# Ranking antibody variants against an AsnC/Lrp protein

Our target is the transcription regulator AsnC/Lrp ligand binding domain-containing protein from Pseudomonadota.

Target sequence: MQTIFVMVKCQLGKAYDVAAAAVDKLDHVSEVYSISGQHDLMMKCTLDDDMDIGHFVTSELQLIDGITDTFTLITFNAFT

Starting antibody Fv, with heavy (HC) and light (LC) chains each numbered sequentially: VH: EVQLVQSGAEVKKPGASVKVSCKASGYSSLMRRTHWVRQAPGQGLEWIGGIRPTIGLTFYRRKFQGRVTMTADTSTSTVYMELSSLRSEDTAVYYCARRGSGRYMSLAYWGQGTLVTVSS VL: DVQVTQSPSSLSASVGDRVTITCRSSQSVDPSYGGNDLSWYLHKPGKAPQLLIYEASTRASGVPDRFSGSGSGTDFTLTISSLQPEDFATYYCQQYDSGTFTFGQGTKVEIK

Predicted structure:
Amino acid sequence: MQTIFVMVKCQLGKAYDVAAAAVDKLDHVSEVYSISGQHDLMMKCTLDDDMDIGHFVTSELQLIDGITDTFTLITFNAFT
Amino acid sequence: EVQLVQSGAEVKKPGASVKVSCKASGYSSLMRRTHWVRQAPGQGLEWIGGIRPTIGLTFYRRKFQGRVTMTADTSTSTVYMELSSLRSEDTAVYYCARRGSGRYMSLAYWGQGTLVTVSS
Amino acid sequence: DVQVTQSPSSLSASVGDRVTITCRSSQSVDPSYGGNDLSWYLHKPGKAPQLLIYEASTRASGVPDRFSGSGSGTDFTLTISSLQPEDFATYYCQQYDSGTFTFGQGTKVEIK
Repeated sequence: MQTIFVMVKCQLGKAYDVAAAAVDKLDHVSEVYSISGQHDLMMKCTLDDDMDIGHFVTSELQLIDGITDTFTLITFNAFT
Repeated sequence: EVQLVQSGAEVKKPGASVKVSCKASGYSSLMRRTHWVRQAPGQGLEWIGGIRPTIGLTFYRRKFQGRVTMTADTSTSTVYMELSSLRSEDTAVYYCARRGSGRYMSLAYWGQGTLVTVSS
Repeated sequence: DVQVTQSPSSLSASVGDRVTITCRSSQSVDPSYGGNDLSWYLHKPGKAPQLLIYEASTRASGVPDRFSGSGSGTDFTLTISSLQPEDFATYYCQQYDSGTFTFGQGTKVEIK
């Protein structure tokens, strides 16, 4: 399993709709947080090891209506 | 290409439980949401529920709440459906099914079906 | 609870006929942000169901052009433009709404 975080910027008034759709439709999104700053949401994604991160982001995540921008944070180590 | 292989046919007495397995193989098989659908003789398709394997979140049709349990073993890419307090009306073919990738939730991939017979 | 009703429950037709099956949902299908979807399946005895149409009108991979879906809101239609021998089966519409699947009761298409 590999973990990534994706910051998501939404159209005005669409952040809750985007978060609801992500939780409902994206099997690889485990948590969605509202955040401050230039982006509206943080999505924690857990992917299969053989899964192409770029393809997941472009072909599944970015297809949610209301998303205007994404910024992917690839992780190297989990400190637990 | 995802392939779903289910466990073999079962014969049960009323009041017993049955546990049907669904093993997935192919691309990205661990994370995809899996659903269970049944068809009793002479009846239509009936959705039972679904599971998100990695987080263990389950969704059950209200009619089955309290009698159905869905679990996953991500190490073997296998999902299980257990139906308890069996009655003759539970005689059916049970299918596991998966959605495709992308944004649509339609059930694109289906197992071969498992006949469960409940008889005295 | 969403209820989905198909019409007719059964029909008899000949090879080459145009067949129309309708599906009505008790709640509007709204595909915005992805809380809702309407699909069509084909099911033959002894075989697993086969997805034909998703998102009301999009054919699944490998589905012949003679199958088409249309509609919006609460009313949807599956059309088979020229019925073939392999199309004698039971057809189901299905609505997805917020984690739940609801199948119509089915429409059996029989040879005349």

Every structure and binding outcome here is computed, and none has been tested by experiment.

## Trial 1: HC R99Y

We begin with HC R99Y, and predicted binding is essentially unchanged. HC Arg99 forms a salt bridge with target Asp27 and a hydrogen bond to the backbone of target Lys25. Tyrosine gives these up but lies against Asp27 and hydrogen-bonds to it, which may compensate. The starting design remains our baseline.

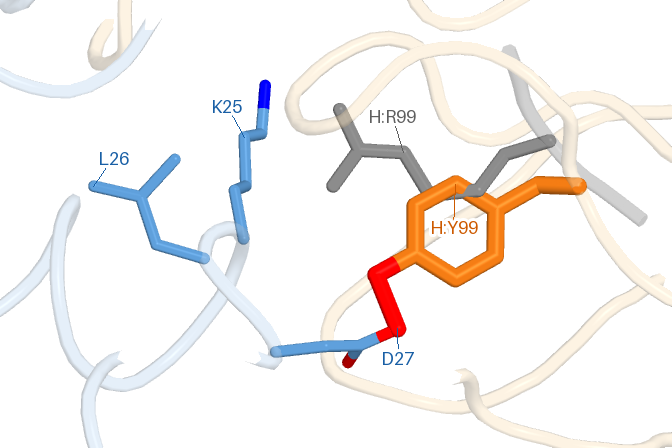
HC R99Y, with the old side chain gray, the new one orange, and target Lys25, Leu26 and Asp27 blue. Each close-up shows one of several predicted models, with close polar atoms joined by dashes; the description keeps to bonds found in a majority of the models.

## Trial 2: HC M31Y/R103P

The pair HC M31Y/R103P comes out far ahead in the prediction. HC Tyr31 keeps methionine's contacts with target Met1, His28 and Thr46, and its ring also reaches Leu47 and Asp48. Where HC Arg103 only grazes the target, proline settles against its Glu60, Leu63 and Ile64. Broader packing plausibly explains the gain, though we cannot divide the credit. Both mutations enter the baseline.

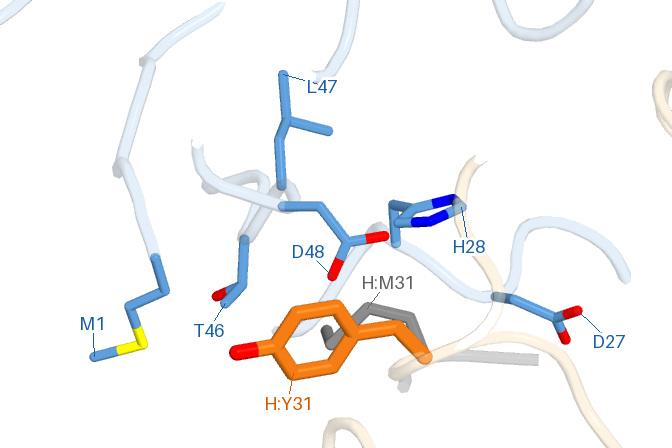
HC M31Y among target Met1, His28, Thr46, Leu47 and Asp48.

## Trial 3: HC R33Y

With HC R33Y, predicted binding is reduced. HC Arg33 makes a salt bridge with target Asp27 and a hydrogen bond to the backbone of target Asp24. Tyrosine retains only the bond from its own backbone to Asp27, suggesting that this acidic site prefers a positive side chain. We keep arginine.

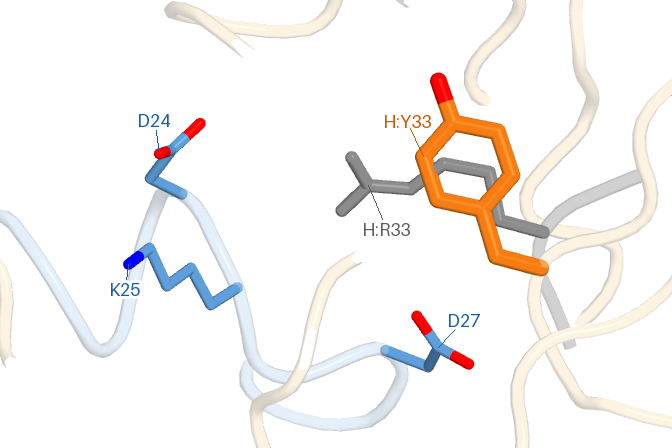
HC R33Y beside target Asp24, Lys25 and Asp27.

## Trial 4: HC R52Y

Next is HC R52Y, which falls far behind in the prediction. HC Arg52 hydrogen-bonds to the target backbone at Val23, Leu26 and Val29, a job well suited to its branched guanidinium group. Tyrosine probably cannot reproduce that network, but the variant cannot be placed reliably on the target, so its contacts are unknown.

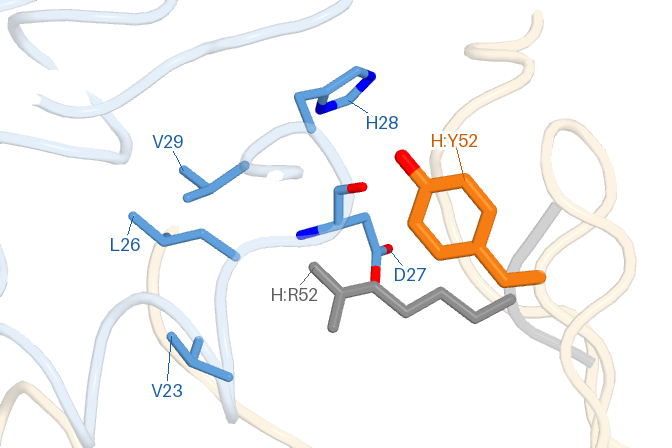
HC R52Y, laid onto the baseline's pose, near target Val23, Leu26 and Val29.

## Trial 5: HC R33Y/R99N

Combining HC R33Y/R99N reduces predicted binding. Both arginines give up their salt bridges to target Asp27: HC Tyr33 keeps just its backbone bond, and the short HC Asn99 finds no lasting contact. Since R33Y alone also trails the baseline, we cannot say that asparagine adds a cost.

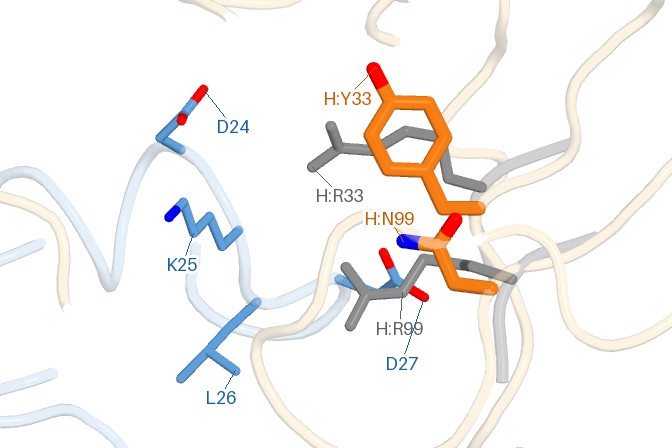
HC R33Y/R99N with target Asp24 through Asp27.

## Trial 6: HC R99K

Now take HC R99K: predicted binding is improved. Lysine keeps the hydrogen bond to the target's Lys25 backbone and still rests against Asp27, although the salt bridge is absent in this model. Elsewhere, HC Tyr27, Arg32 and Arg33 gain packing against target Asp50, His28 and Asp27, respectively. Perhaps the slimmer cation lets its neighbors settle. This becomes the baseline.

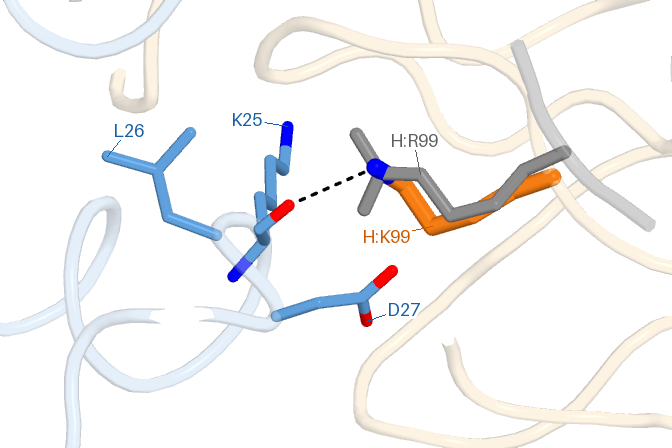
HC R99K next to target Lys25, Leu26 and Asp27.

## Trial 7: HC R32H

HC R32H comes out behind in the prediction. HC Arg32 forms salt bridges with target Asp27 and Glu60, whereas histidine preserves only the packing against target His28. Being shorter and mostly neutral, it seems poorly equipped to span these acids.

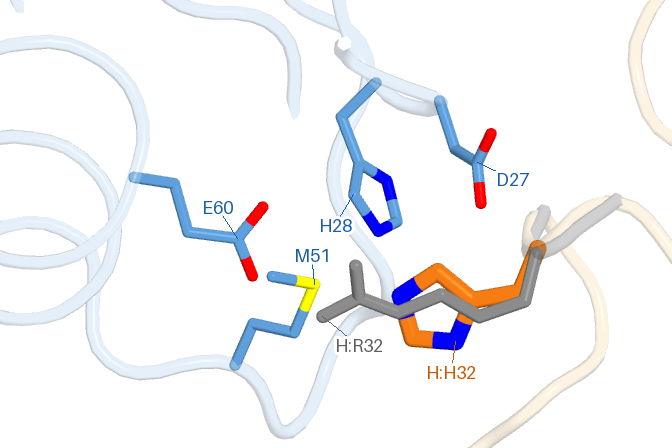
HC R32H with target Asp27, His28 and Glu60.

## Trial 8: LC Y33T

Moving to LC Y33T, we find predicted binding about the same. The tyrosine lies against target Ala20 and Lys25, while threonine merely brushes that helix. The ring's packing apparently contributes little here, and the baseline stays as it is.

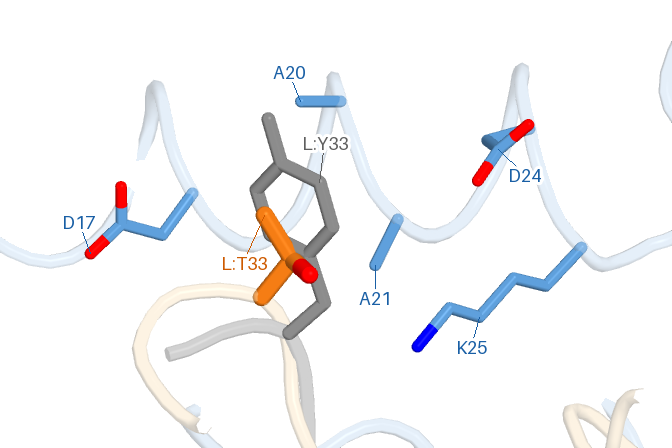
LC Y33T alongside target Asp17, Ala20, Ala21 and Lys25.

## Trial 9: LC Y96H

For LC Y96H, predicted binding is reduced. LC Tyr96 both leans against target Asp24 and hydrogen-bonds to it, while histidine hardly reaches it. Histidine can donate hydrogen bonds too, so tyrosine's length may be what matters.

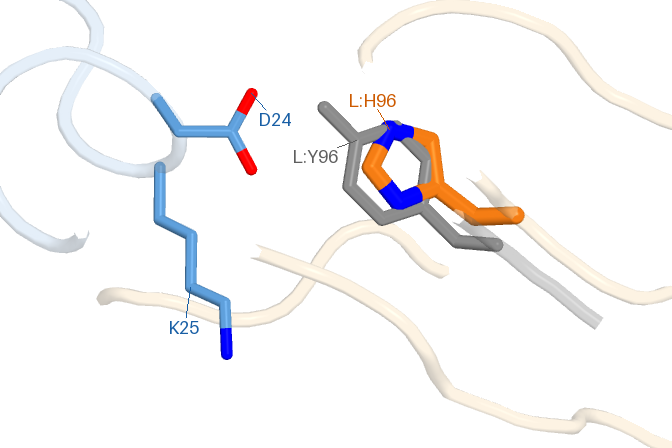
LC Y96H near target Asp24 and Lys25.

## Trial 10: HC M105D/LC D37Y

Together, HC M105D/LC D37Y land far behind in the prediction. In the baseline, target Lys25 has HC Met105 against it and a salt bridge to LC Asp37. The mutations exchange those roles, with HC Asp105 supplying the bridge and LC Tyr37 the packing. But the new aspartate also sits close to target Asp24. Charge repulsion is a likely cost, though neither mutation is tested alone.

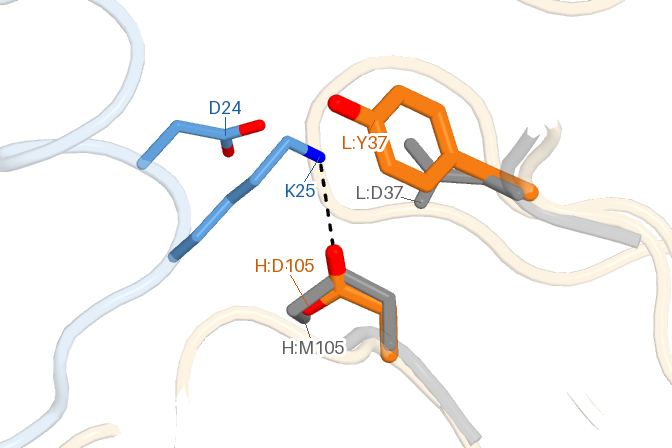
HC M105D/LC D37Y around target Asp24 and Lys25.

## Trial 11: HC Y31G/LC G34D

The prediction puts HC Y31G/LC G34D behind the baseline. HC Gly31 loses the ring's broad packing and offers only a backbone hydrogen bond to target Asp48. Meanwhile, LC Asp34 places a negative charge near target Asp65, which the original glycine scarcely meets. Lost packing, repulsion or both could be responsible.

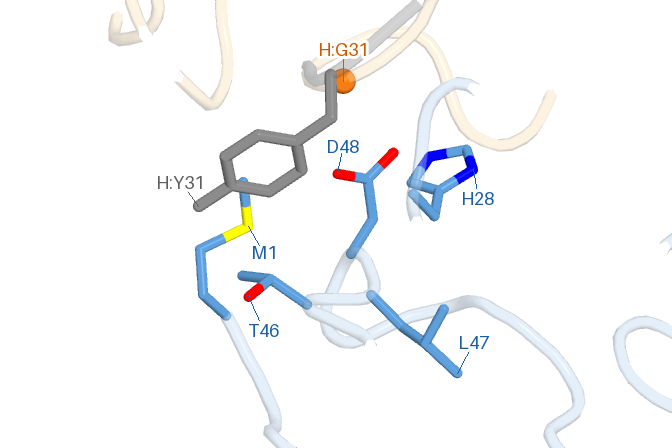
HC Y31G with target Met1, His28, Thr46, Leu47 and Asp48.

## Trial 12: HC R52G

With HC R52G, predicted binding is greatly reduced. The hydrogen bonds to the target backbone at Val23, Leu26 and Val29 disappear, and glycine makes no stable contact in their place. Since both a large ring and no side chain fare badly, arginine's particular reach and donor groups appear important.

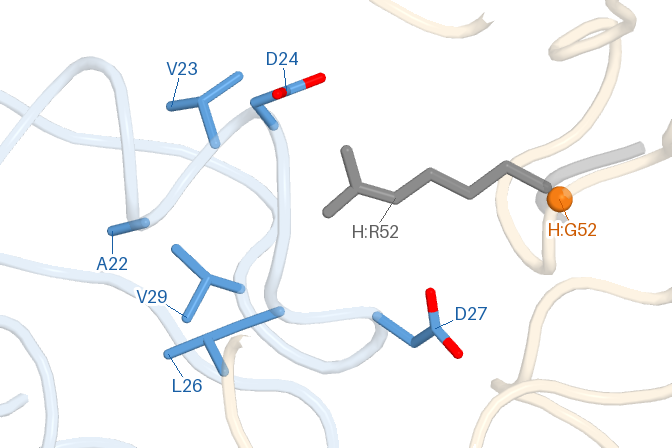
HC R52G facing target Val23, Leu26 and Val29.

## Trial 13: HC L30H/G102Q

HC L30H/G102Q comes out behind in the prediction. HC His30 adds a hydrogen bond to target Asp48. HC Gln102 keeps glycine's backbone bond to target Glu60 and adds bonds to the target's Asp27, His28 and Glu60. However, HC Arg32 loses its salt bridge to Asp27, and HC Arg33 its packing there. Glutamine may crowd the arginines, though its effect is not isolated. Notice that new contacts can come at the expense of existing ones.

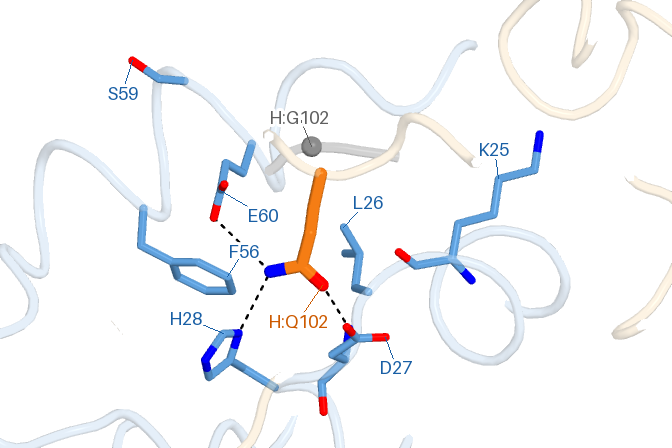
HC G102Q among target Leu26, Asp27, His28 and Glu60.

## Trial 14: HC S101N

HC S101N leaves predicted binding effectively unchanged. Serine and asparagine both rest against target Glu60, so either small polar side chain seems adequate. We carry serine forward.

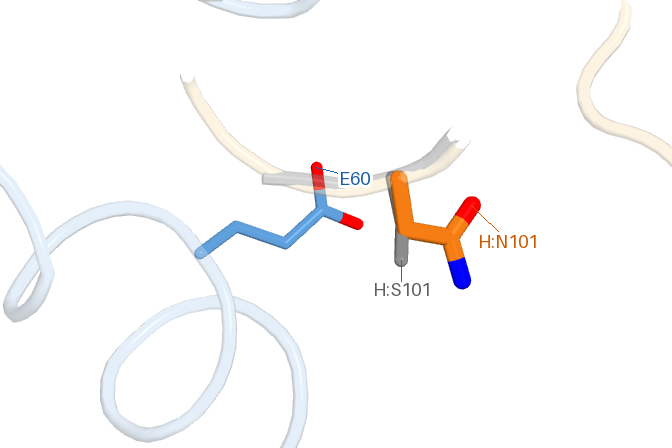
HC S101N beside target Glu60.

## Trial 15: HC R32Y/S101G

When we make HC R32Y/S101G, predicted binding is reduced. HC Tyr32 touches target His28 and hydrogen-bonds to Glu60, but arginine's salt bridges to Asp27 and Glu60 are gone. HC Gly101 also loses most of serine's contact with Glu60. The missing charge would fit the R32H result, although glycine may contribute.

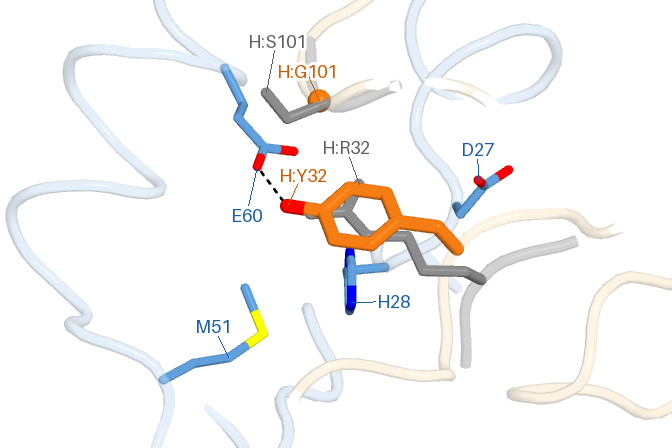
HC R32Y/S101G near target Asp27, His28 and Glu60.

## Trial 16: HC T54L

HC T54L comes out ahead in the prediction. Threonine hydrogen-bonds to the target's Asp27 backbone and touches Ser30. Leucine gives up that bond but spreads across target His28, Ser30 and Thr46. Covering more of this surface, where the target's strands lie, seems to outweigh the lost polar contact. Leucine joins the baseline.

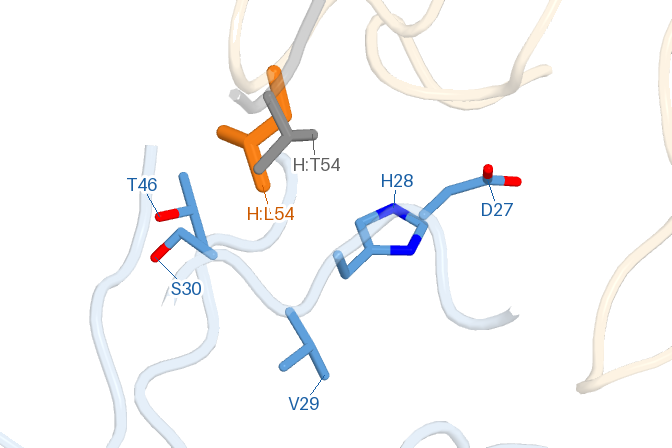
HC T54L with target Asp27, His28, Ser30 and Thr46.

## Trial 17: HC S29R

After HC S29R, predicted binding is about level with the baseline. Serine hydrogen-bonds to target His28 and Asp48. Arginine instead bonds to Asp48 through its backbone and forms a salt bridge with target Asp50. This looks like an even trade, so serine stays.

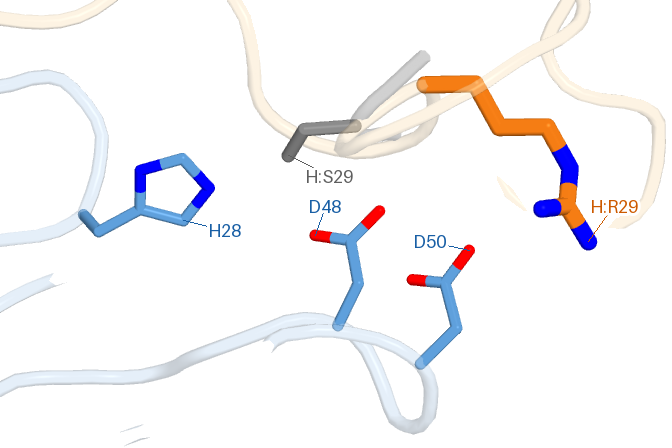
HC S29R near target His28, Asp48 and Asp50.

## The resulting design

The highest-ranked design is that of trial 16, carrying HC M31Y/T54L/R99K/R103P. Its predicted binding is greatly improved over the start, and its interface is modeled with confidence.

Its sequence: VH: EVQLVQSGAEVKKPGASVKVSCKASGYSSLYRRTHWVRQAPGQGLEWIGGIRPLIGLTFYRRKFQGRVTMTADTSTSTVYMELSSLRSEDTAVYYCARKGSGPYMSLAYWGQGTLVTVSS VL: DVQVTQSPSSLSASVGDRVTITCRSSQSVDPSYGGNDLSWYLHKPGKAPQLLIYEASTRASGVPDRFSGSGSGTDFTLTISSLQPEDFATYYCQQYDSGTFTFGQGTKVEIK

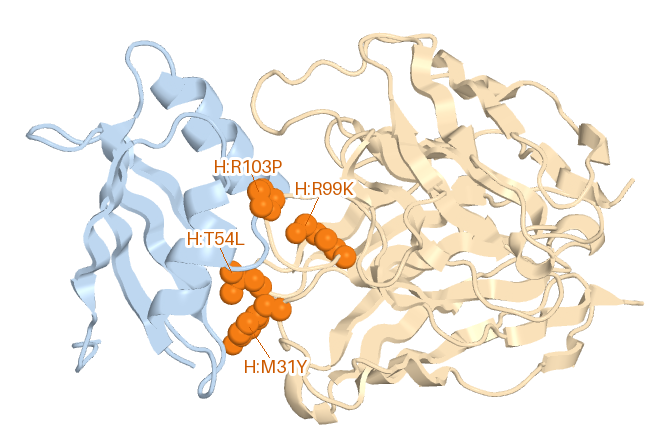
The whole final complex, with the target pale blue, the binder pale orange and the side chains that differ from the start as orange spheres.

## What this target wants from a binder

The predictions favor positive side chains and hydrogen-bond donors around target Val23 through Val29. HC Arg52, which grips that backbone, is the clearest case. HC Arg32 and Arg33 pair with target Asp27, and Arg32 also reaches Glu60. HC position 99 is more tolerant: tyrosine matches arginine, but lysine leads, and in the final model it too bridges to Asp27.

Around this center, the predictions favor packing from HC Leu54 and from HC Tyr31 and Pro103, introduced as a pair. They also favor LC Tyr96 reaching target Asp24, and HC Met105 with LC Asp37 around target Lys25. HC positions 29 and 101 and LC position 33 tolerate the alternatives tried.

What should we avoid? The models argue against replacing HC Arg32, Arg33 or Arg52, or shortening LC Tyr96. More tentatively, because the evidence comes from paired mutations, they disfavor acids near target Asp24 or Asp65 and added bulk at HC Gly102.